Engineer: A lone tyrosine sits among the charged and aliphatic side chains of this helical site. What protein is it, and what binder do we start with?

Analyst: It's a coiled coil domain-containing protein from Desulfofustis glycolicus, possibly just one domain, and the binder is an antibody Fv. Every structure and outcome here is a computed prediction, with no laboratory measurement behind it.

Engineer: The target sequence is MSMKDAYQQKIEAQLDEWKAEIEKMKARAKDADADGQLEYYKQIDELRMKQEAAREKLSELKRAGEDAWEDLKSGMELAWDSLGDAMKSARSRFK

The starting Fv, our first reference, is VH: EVQLVESGGGLVQPGGSLRLSCAASGFTLETFGIHWVRQAPGKGLEWVASIYLFYDITYYADSVKGRFTISADTSKNTAYLQMNSLRAEDTAVYYCARGSVLLPLDYWGQGTLVTVSS VL: DIQMTQSPSSLSASVGDRVTITCRASQSIKNDLAWYQQKPGKAPKLLIYSASTLQSGVPSRFSGSRSGTDFTLTISSLQPEDFATYYCQQSRGLPVTFGQGTKVEIK

Here is the predicted structure of the unmutated complex.
Amino acid sequence: MSMKDAYQQKIEAQLDEWKAEIEKMKARAKDADADGQLEYYKQIDELRMKQEAAREKLSELKRAGEDAWEDLKSGMELAWDSLGDAMKSARSRFK
Amino acid sequence: EVQLVESGGGLVQPGGSLRLSCAASGFTLETFGIHWVRQAPGKGLEWVASIYLFYDITYYADSVKGRFTISADTSKNTAYLQMNSLRAEDTAVYYCARGSVLLPLDYWGQGTLVTVSS
Amino acid sequence: DIQMTQSPSSLSASVGDRVTITCRASQSIKNDLAWYQQKPGKAPKLLIYSASTLQSGVPSRFSGSRSGTDFTLTISSLQPEDFATYYCQQSRGLPVTFGQGTKVEIK
Repeated sequence: MSMKDAYQQKIEAQLDEWKAEIEKMKARAKDADADGQLEYYKQIDELRMKQEAAREKLSELKRAGEDAWEDLKSGMELAWDSLGDAMKSARSRFK
Repeated sequence: EVQLVESGGGLVQPGGSLRLSCAASGFTLETFGIHWVRQAPGKGLEWVASIYLFYDITYYADSVKGRFTISADTSKNTAYLQMNSLRAEDTAVYYCARGSVLLPLDYWGQGTLVTVSS
Repeated sequence: DIQMTQSPSSLSASVGDRVTITCRASQSIKNDLAWYQQKPGKAPKLLIYSASTLQSGVPSRFSGSRSGTDFTLTISSLQPEDFATYYCQQSRGLPVTFGQGTKVEIK
């Protein structure tokens, strides 16, 4: 297993965990009234858009050869840090 | 590539019905919301209805509530606008567009013309 | 309902001019404001979202700003392809509402 493959598997596993957290946030938002639900859905959509951006970067990295993947790795890590920070912030708002 | 294609417009008498389709490609309807926005000839844009399958919700403008129904078929990746009890003021080009609660309407179809006239 | 009052309703300008279009919201919408460009016979195209964020692929001569409930779209140096109608849109509350549009014409 290459270091590229190990990195990809780690990223995919964490994206799946954050997807599950987002589903929990959606379930909690269902208990809000109509105006509160809309505000929660807007916040969840911020996370979902960052998750899609991270998935796009991962897709680029998967297509890259060994000589190009290190250049793409730094872009993936920027998207990653942004999503991680947003997920941390969101946990406090939804508990 | 993200694309949206509307169909089903045409000429209809007042009180009649039409069903518009919005075929989506390059994304899934479970990921993004679909919105219908209309534009009467020579006029501005008016939001009509939205569906967000991820949240299992729909919203309608007051002017169409009770007469129009937005729906989606995920197996065909297509959204629909069922328009009943049509009135002359419903005459417009109907656009479908992709968006979410936070993101504005980032991709639009070409539009389909609905004319309600005697 | 949140009303969006757009001004001017039309303007004439020359290539190279700086063009400013404004929208006023009837109540606070924070940064939940987008700008669209529409050419005759075409669908609207997203230019700016979140008041000031440029959509991918949109030229940098377009910019957006906010001061309270007043929002501004600026075209720093008008190009031939910029003659169009521009709309603002809020997505803060339901119903979603648009400004009435500003037509930018050749002088």

Numbering runs sequentially along each chain. Antibody residues carry VH or VL, and the rest are the target's.

The first design combines VH V101A with VL S91D and G93D. VH Val101 packs against Tyr41 and Lys42, VL Ser91 has a backbone hydrogen bond with Lys42, and VL Gly93 has no steady contact. Better, worse or equivalent?

Analyst: A worse binder, by prediction. VL Asp91 adds a salt bridge to Lys42 and VL Asp93 grazes Leu38, but VH Ala101 touches only Asp45. The lost packing may outweigh the new charge pair.

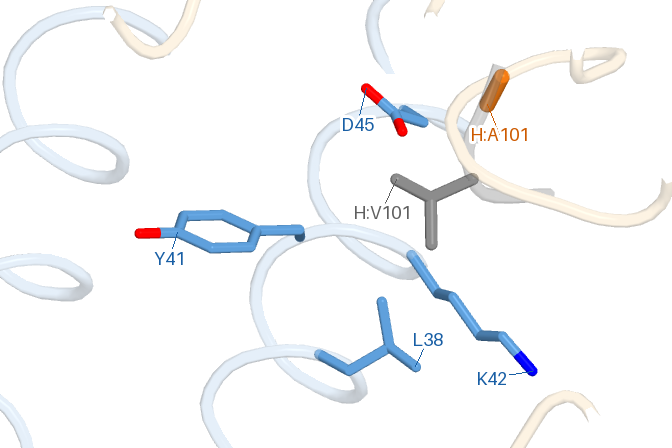
VH V101A beside Leu38, Tyr41, Lys42 and Asp45, with the old side chain gray, the new one orange and target residues blue. In every panel, a dashed line is a polar contact in that particular model; some don't hold up in repeat predictions, and the text doesn't count them.

Engineer: Next are VH F32W, VH Y55E and VL R92Q. VH Phe32 rests on Met49, and VL Arg92 pairs with Glu39. VH Tyr55 packs against Lys26, Tyr41, Ile44 and Asp45, hydrogen bonding to Asp45 and the Tyr41 backbone. Should I worry about binding?

Analyst: Yes, it's predicted to worsen. VH Trp32 leaves Met49, and VL Gln92 trades the salt bridge for hydrogen bonds. VH Glu55 keeps only the Tyr41 packing and brings negative charge near Asp45, a plausible penalty.

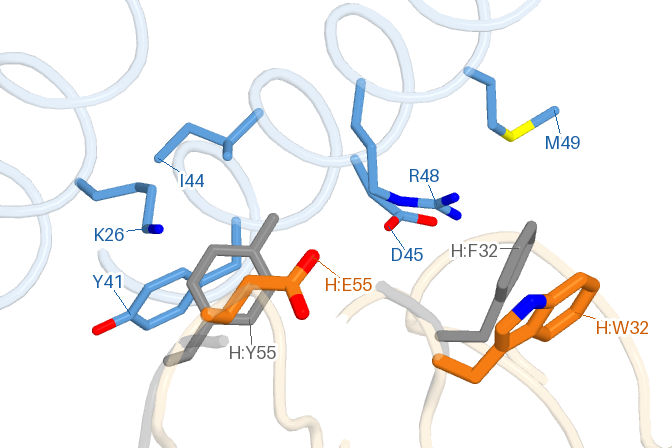
VH Y55E and F32W with Lys26, Tyr41, Ile44, Asp45, Arg48 and Met49.

Engineer: VH Phe54 lies against Glu23, Lys26 and Arg48, and VH Val101 against Tyr41 and Lys42. Do VH F54Q and V101I weaken the interaction?

Analyst: Yes, the predicted interaction weakens. No reliable pose emerges, so contacts can't explain it or separate the mutations.

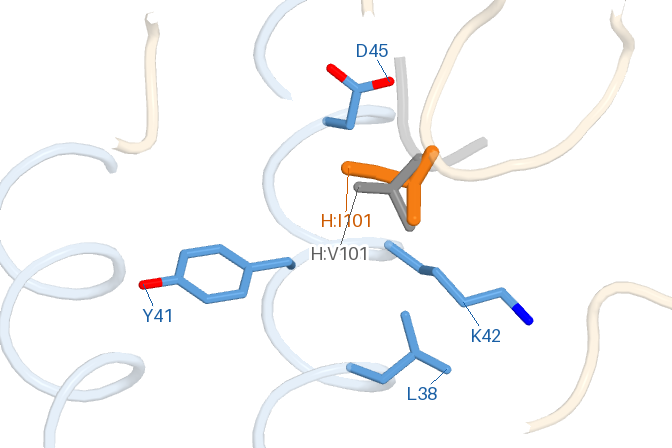
VH V101I with Leu38, Tyr41, Lys42 and Asp45.

Engineer: VH Y55R replaces the ring between Lys26 and Asp45, and VH L103T changes a residue without steady contact. Which way does affinity move?

Analyst: Sharply downward in the prediction, with the pose uncertain. Arginine could in principle pair with Asp45, but may be a poor substitute for a ring against Tyr41 and Ile44.

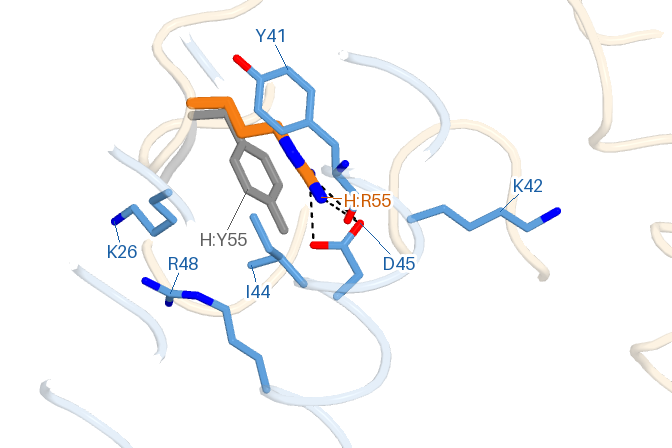
VH Y55R with Lys26, Tyr41, Lys42, Ile44, Asp45 and Arg48.

Engineer: VH Phe32 touches Met49, and VH Ser100 touches Asp45. Is a design with VH F32Y and S100M worse than the reference?

Analyst: No, it's predicted to be better, and becomes the reference. VH Tyr32 stays on Met49, while VH Met100 spans Asp45, Arg48 and Met49. The longer nonpolar side chain probably covers surface that serine can't reach, though the mutations come together.

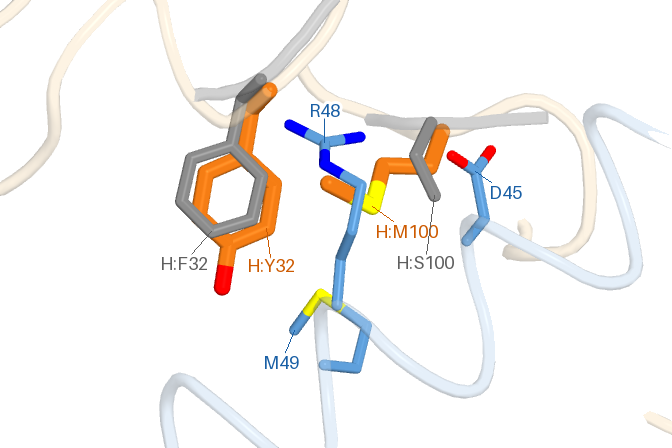
VH S100M and F32Y with Asp45, Arg48 and Met49.

Engineer: Evaluate VH Y59S with VL S91D. VH Tyr59 brushes Leu38 and Tyr41, and VL Ser91 now only grazes Lys42.

Analyst: Predicted binding is worse. VL Asp91 again forms a salt bridge to Lys42, while VH Ser59 loses touch with the target. VL Asp32 already pairs with that lysine in the starting design, so another acid may add little.

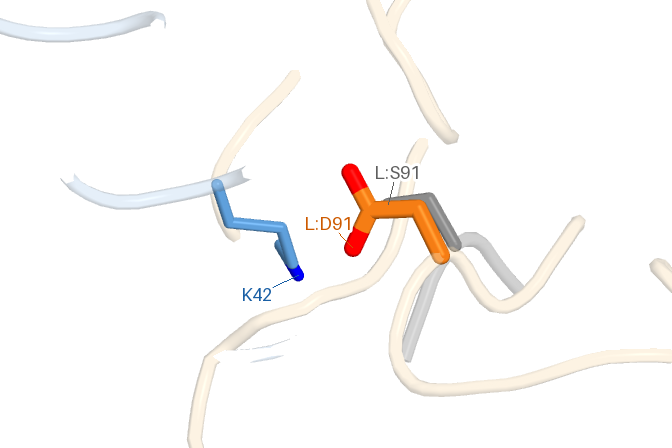
VL S91D beside Lys42.

Engineer: VH Tyr32 packs on Met49, and VH Val101 on Tyr41, with a backbone hydrogen bond to Asp45. Should VH Y32A and V101S concern me?

Analyst: Yes, binding is predicted to worsen greatly. VH Ala32 just brushes Arg48, VH Ser101 merely touches Asp45, and VH Met100 slips off Asp45. Shrinking both side chains likely leaves Tyr41 and Met49 less covered.

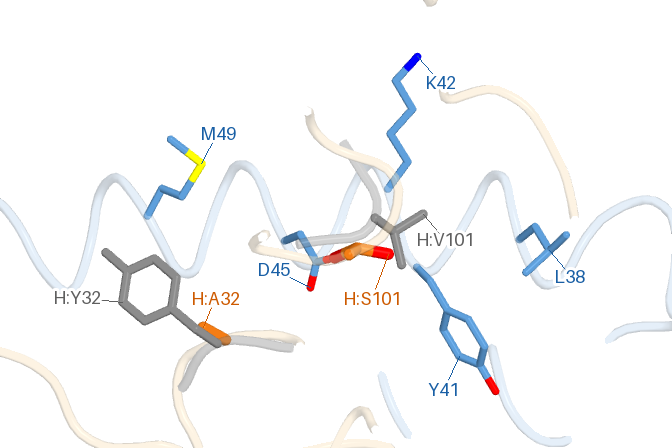
VH V101S and Y32A with Leu38, Tyr41, Lys42, Asp45 and Met49.

Engineer: VH Y32K and L102D put charges where the reference packs against Met49 and Lys42, respectively. Does that weaken the interaction?

Analyst: Yes, it's computed to be weaker. VH Lys32 swaps Met49 for a salt bridge to Glu52. VH Asp102 still touches Lys42, but sits near Asp45, where repulsion may offset any gain.

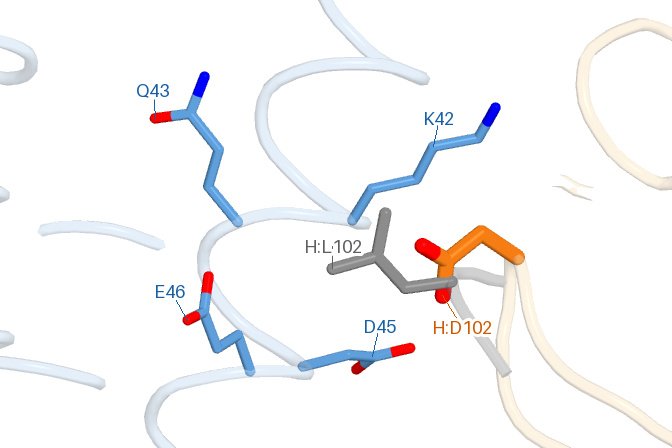
VH L102D with Lys42, Gln43, Asp45 and Glu46.

Engineer: Now VH E30L, VH Y55K and VL L94A. VH Glu30 has a backbone hydrogen bond with Arg48, VH Tyr55 keeps its starting contacts, and VL Leu94 lies on Leu38. Where does affinity go?

Analyst: Far downward, as modelled, and without a dependable pose. Losing the VH Tyr55 ring would fit the earlier designs, but the other mutations could contribute.

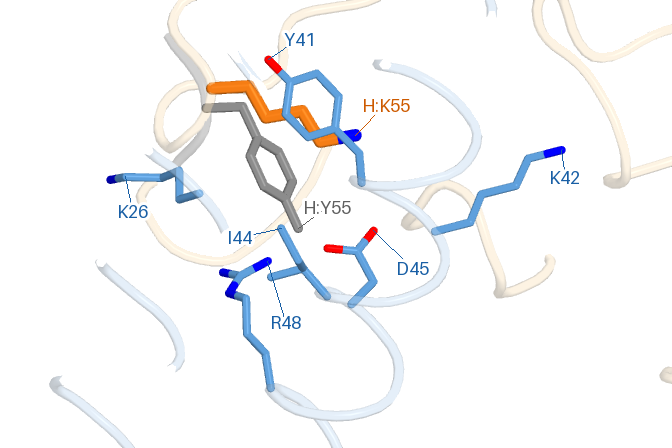
VH Y55K, laid onto the reference pose, with Lys26, Tyr41, Lys42, Ile44, Asp45 and Arg48.

Engineer: VH Phe54 touches Ile22, Lys26 and Arg48, VH Met100 touches Asp45, Arg48 and Met49, and VL Leu94 touches Leu38. Is VH F54Y and M100L plus VL L94F worse than the reference?

Analyst: No, the prediction is better, so this is the new reference. VH Tyr54 hydrogen bonds to Glu23 while staying against Lys26 and Arg48. VH Leu100 retains Asp45 and Met49, VL Phe94 stays on Leu38, and VH Leu102 now reaches Leu38 too. The added hydroxyl and fuller cover of that leucine may both help.

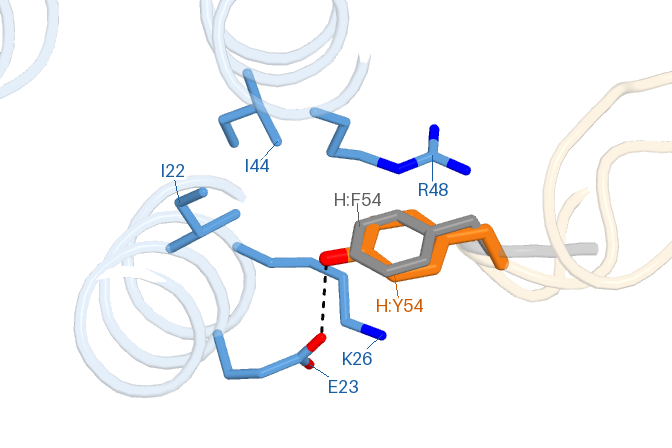
VH F54Y with Ile22, Glu23, Lys26, Ile44 and Arg48.

Engineer: Evaluate VH I57P with VL S91E and F94I. The old residues pack on Tyr41, graze Lys42 and pack on Leu38, respectively.

Analyst: A much worse binder, by prediction. VH Pro57 hardly reaches Tyr41, VL Glu91 only grazes Lys42, and VL Ile94 stays on Leu38. These modest contact changes don't fully explain the drop, though proline might distort CDR-H2.

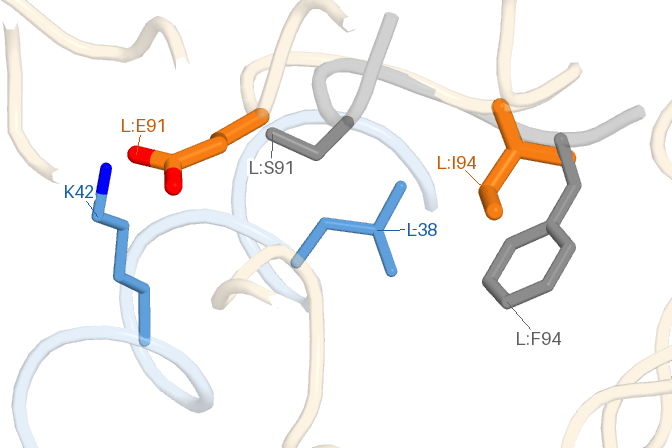
VL F94I and S91E with Leu38 and Lys42.

Engineer: VH Thr31 has a backbone hydrogen bond with Arg48, while VH Leu103 and Leu105 have no steady contact. Should I worry about VH T31D, L103Y and L105F?

Analyst: No, they're predicted to enhance binding, and all carry forward. VH Asp31 adds a salt bridge to Arg48. VH Tyr103 packs against Lys42, Glu46 and Met49 and hydrogen bonds to Glu46. VH Phe105 stays off the target, and VH Tyr32 leaves Met49. The charge pair and broader CDR-H3 footprint are likely contributors, though neither is isolated.

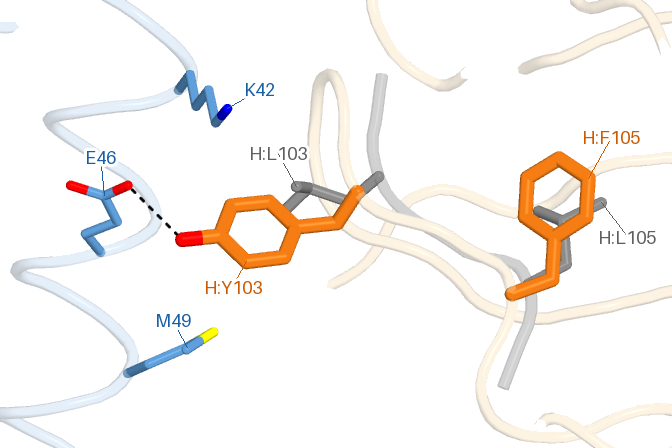
VH L103Y and L105F with Lys42, Glu46 and Met49.

Engineer: VH Tyr54 hydrogen bonds to Glu23, VH Tyr55 to Asp45 and the Tyr41 backbone, and VH Leu102 covers Leu38 and Lys42. Do VH Y54W, Y55H and L102V weaken the interaction?

Analyst: Yes, greatly, in the prediction. VH Trp54 packs broadly but lacks the Glu23 hydrogen bond. VH His55 keeps the Asp45 bond yet loses Lys26 and the Tyr41 backbone. VH Val102 misses Leu38, and the VH Asp31 salt bridge goes. Similar side chains apparently can't reproduce the fit.

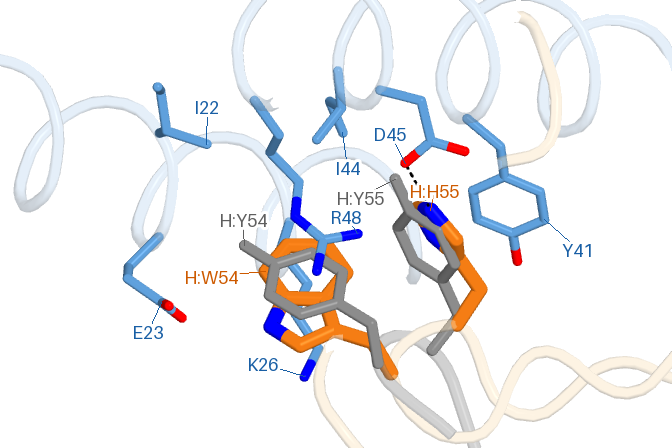
VH Y54W and Y55H with Ile22, Glu23, Lys26, Tyr41, Ile44, Asp45 and Arg48.

Engineer: VH Val101 now packs against Tyr41, Lys42 and Asp45, and VL Ser91 has no steady contact. Which way do VH V101L and VL S91L move affinity?

Analyst: Downward, as computed. VH Leu101 gains Leu38 but stops packing on Lys42 and Asp45, VL Leu91 only skims Lys42, and VH Tyr103 loses its Glu46 hydrogen bond. The larger side chains may nudge CDR-H3 out of place.

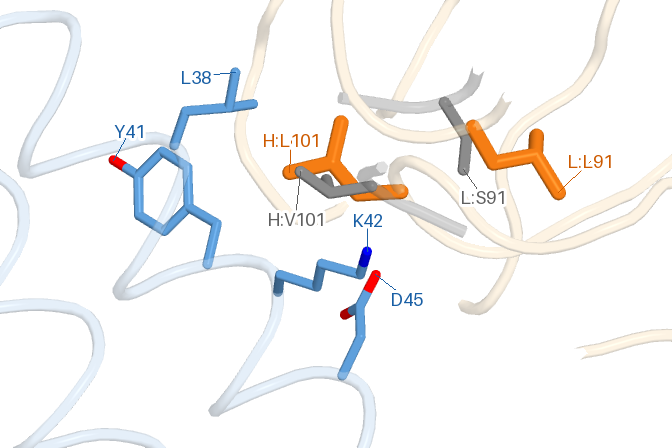
VH V101L and VL S91L with Leu38, Tyr41, Lys42 and Asp45.

Engineer: VH Glu30 grazes Arg48, VH Leu100 covers Asp45 and Met49, and VH Val101 has its backbone hydrogen bond to Asp45. Is VH E30R, L100F and V101P worse than the reference?

Analyst: Yes, predicted worse, and the pose shifts. VH Arg30 makes no steady contact, VH Phe100 keeps only Met49, and VH Leu102 and Tyr103 leave Lys42. VH Pro101 gives up Tyr41 and, lacking an amide hydrogen, can't donate a backbone bond, which may unseat the loop.

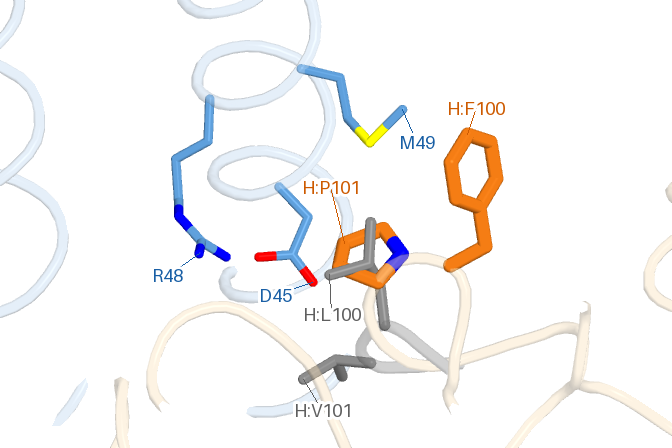
VH V101P and L100F with Asp45, Arg48 and Met49, the reference binder laid onto the new pose.

Engineer: Which design is best overall?

Analyst: The one with VH T31D, F32Y, F54Y, S100L, L103Y and L105F, plus VL L94F. It's predicted to bind far better than the start, with moderate confidence in the interface.

Its sequence is VH: EVQLVESGGGLVQPGGSLRLSCAASGFTLEDYGIHWVRQAPGKGLEWVASIYLYYDITYYADSVKGRFTISADTSKNTAYLQMNSLRAEDTAVYYCARGLVLYPFDYWGQGTLVTVSS VL: DIQMTQSPSSLSASVGDRVTITCRASQSIKNDLAWYQQKPGKAPKLLIYSASTLQSGVPSRFSGSRSGTDFTLTISSLQPEDFATYYCQQSRGFPVTFGQGTKVEIK

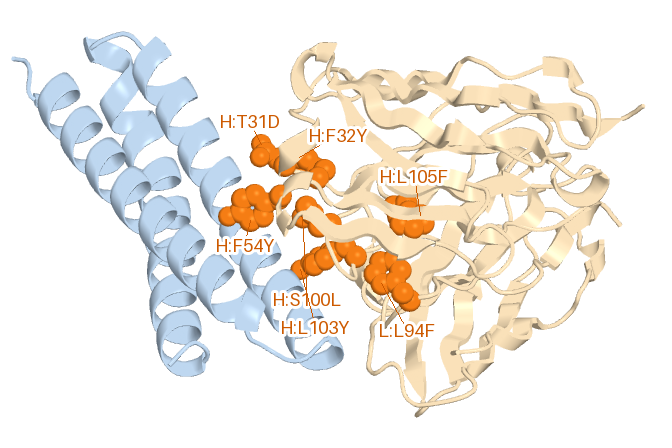
The final complex, target pale blue and binder pale orange, with side chains that differ from the start as orange spheres.

Engineer: What does this target want from a binder?

Analyst: The predictions favor a core of VH Tyr55 and Val101, both packed on Tyr41 and hydrogen bonded to Asp45. Every design replacing either fares worse, though always alongside other mutations.

Around that core, they favor nonpolar cover: VH Ile57 on Tyr41, VH Leu100 on Met49, and VH Tyr59, VH Leu102 and VL Phe94 on Leu38. Tyrosines at VH 54 and 103 combine packing with hydrogen bonds to Glu23 and Glu46. Charges pair around the edge: VH Asp31 with Arg48, VL Asp32 with Lys42, and VL Arg92 with Glu39.

They argue against acids beside Asp45, charges or prolines in place of core packing, resizing VH Val101, and giving up nonpolar contact for an extra salt bridge.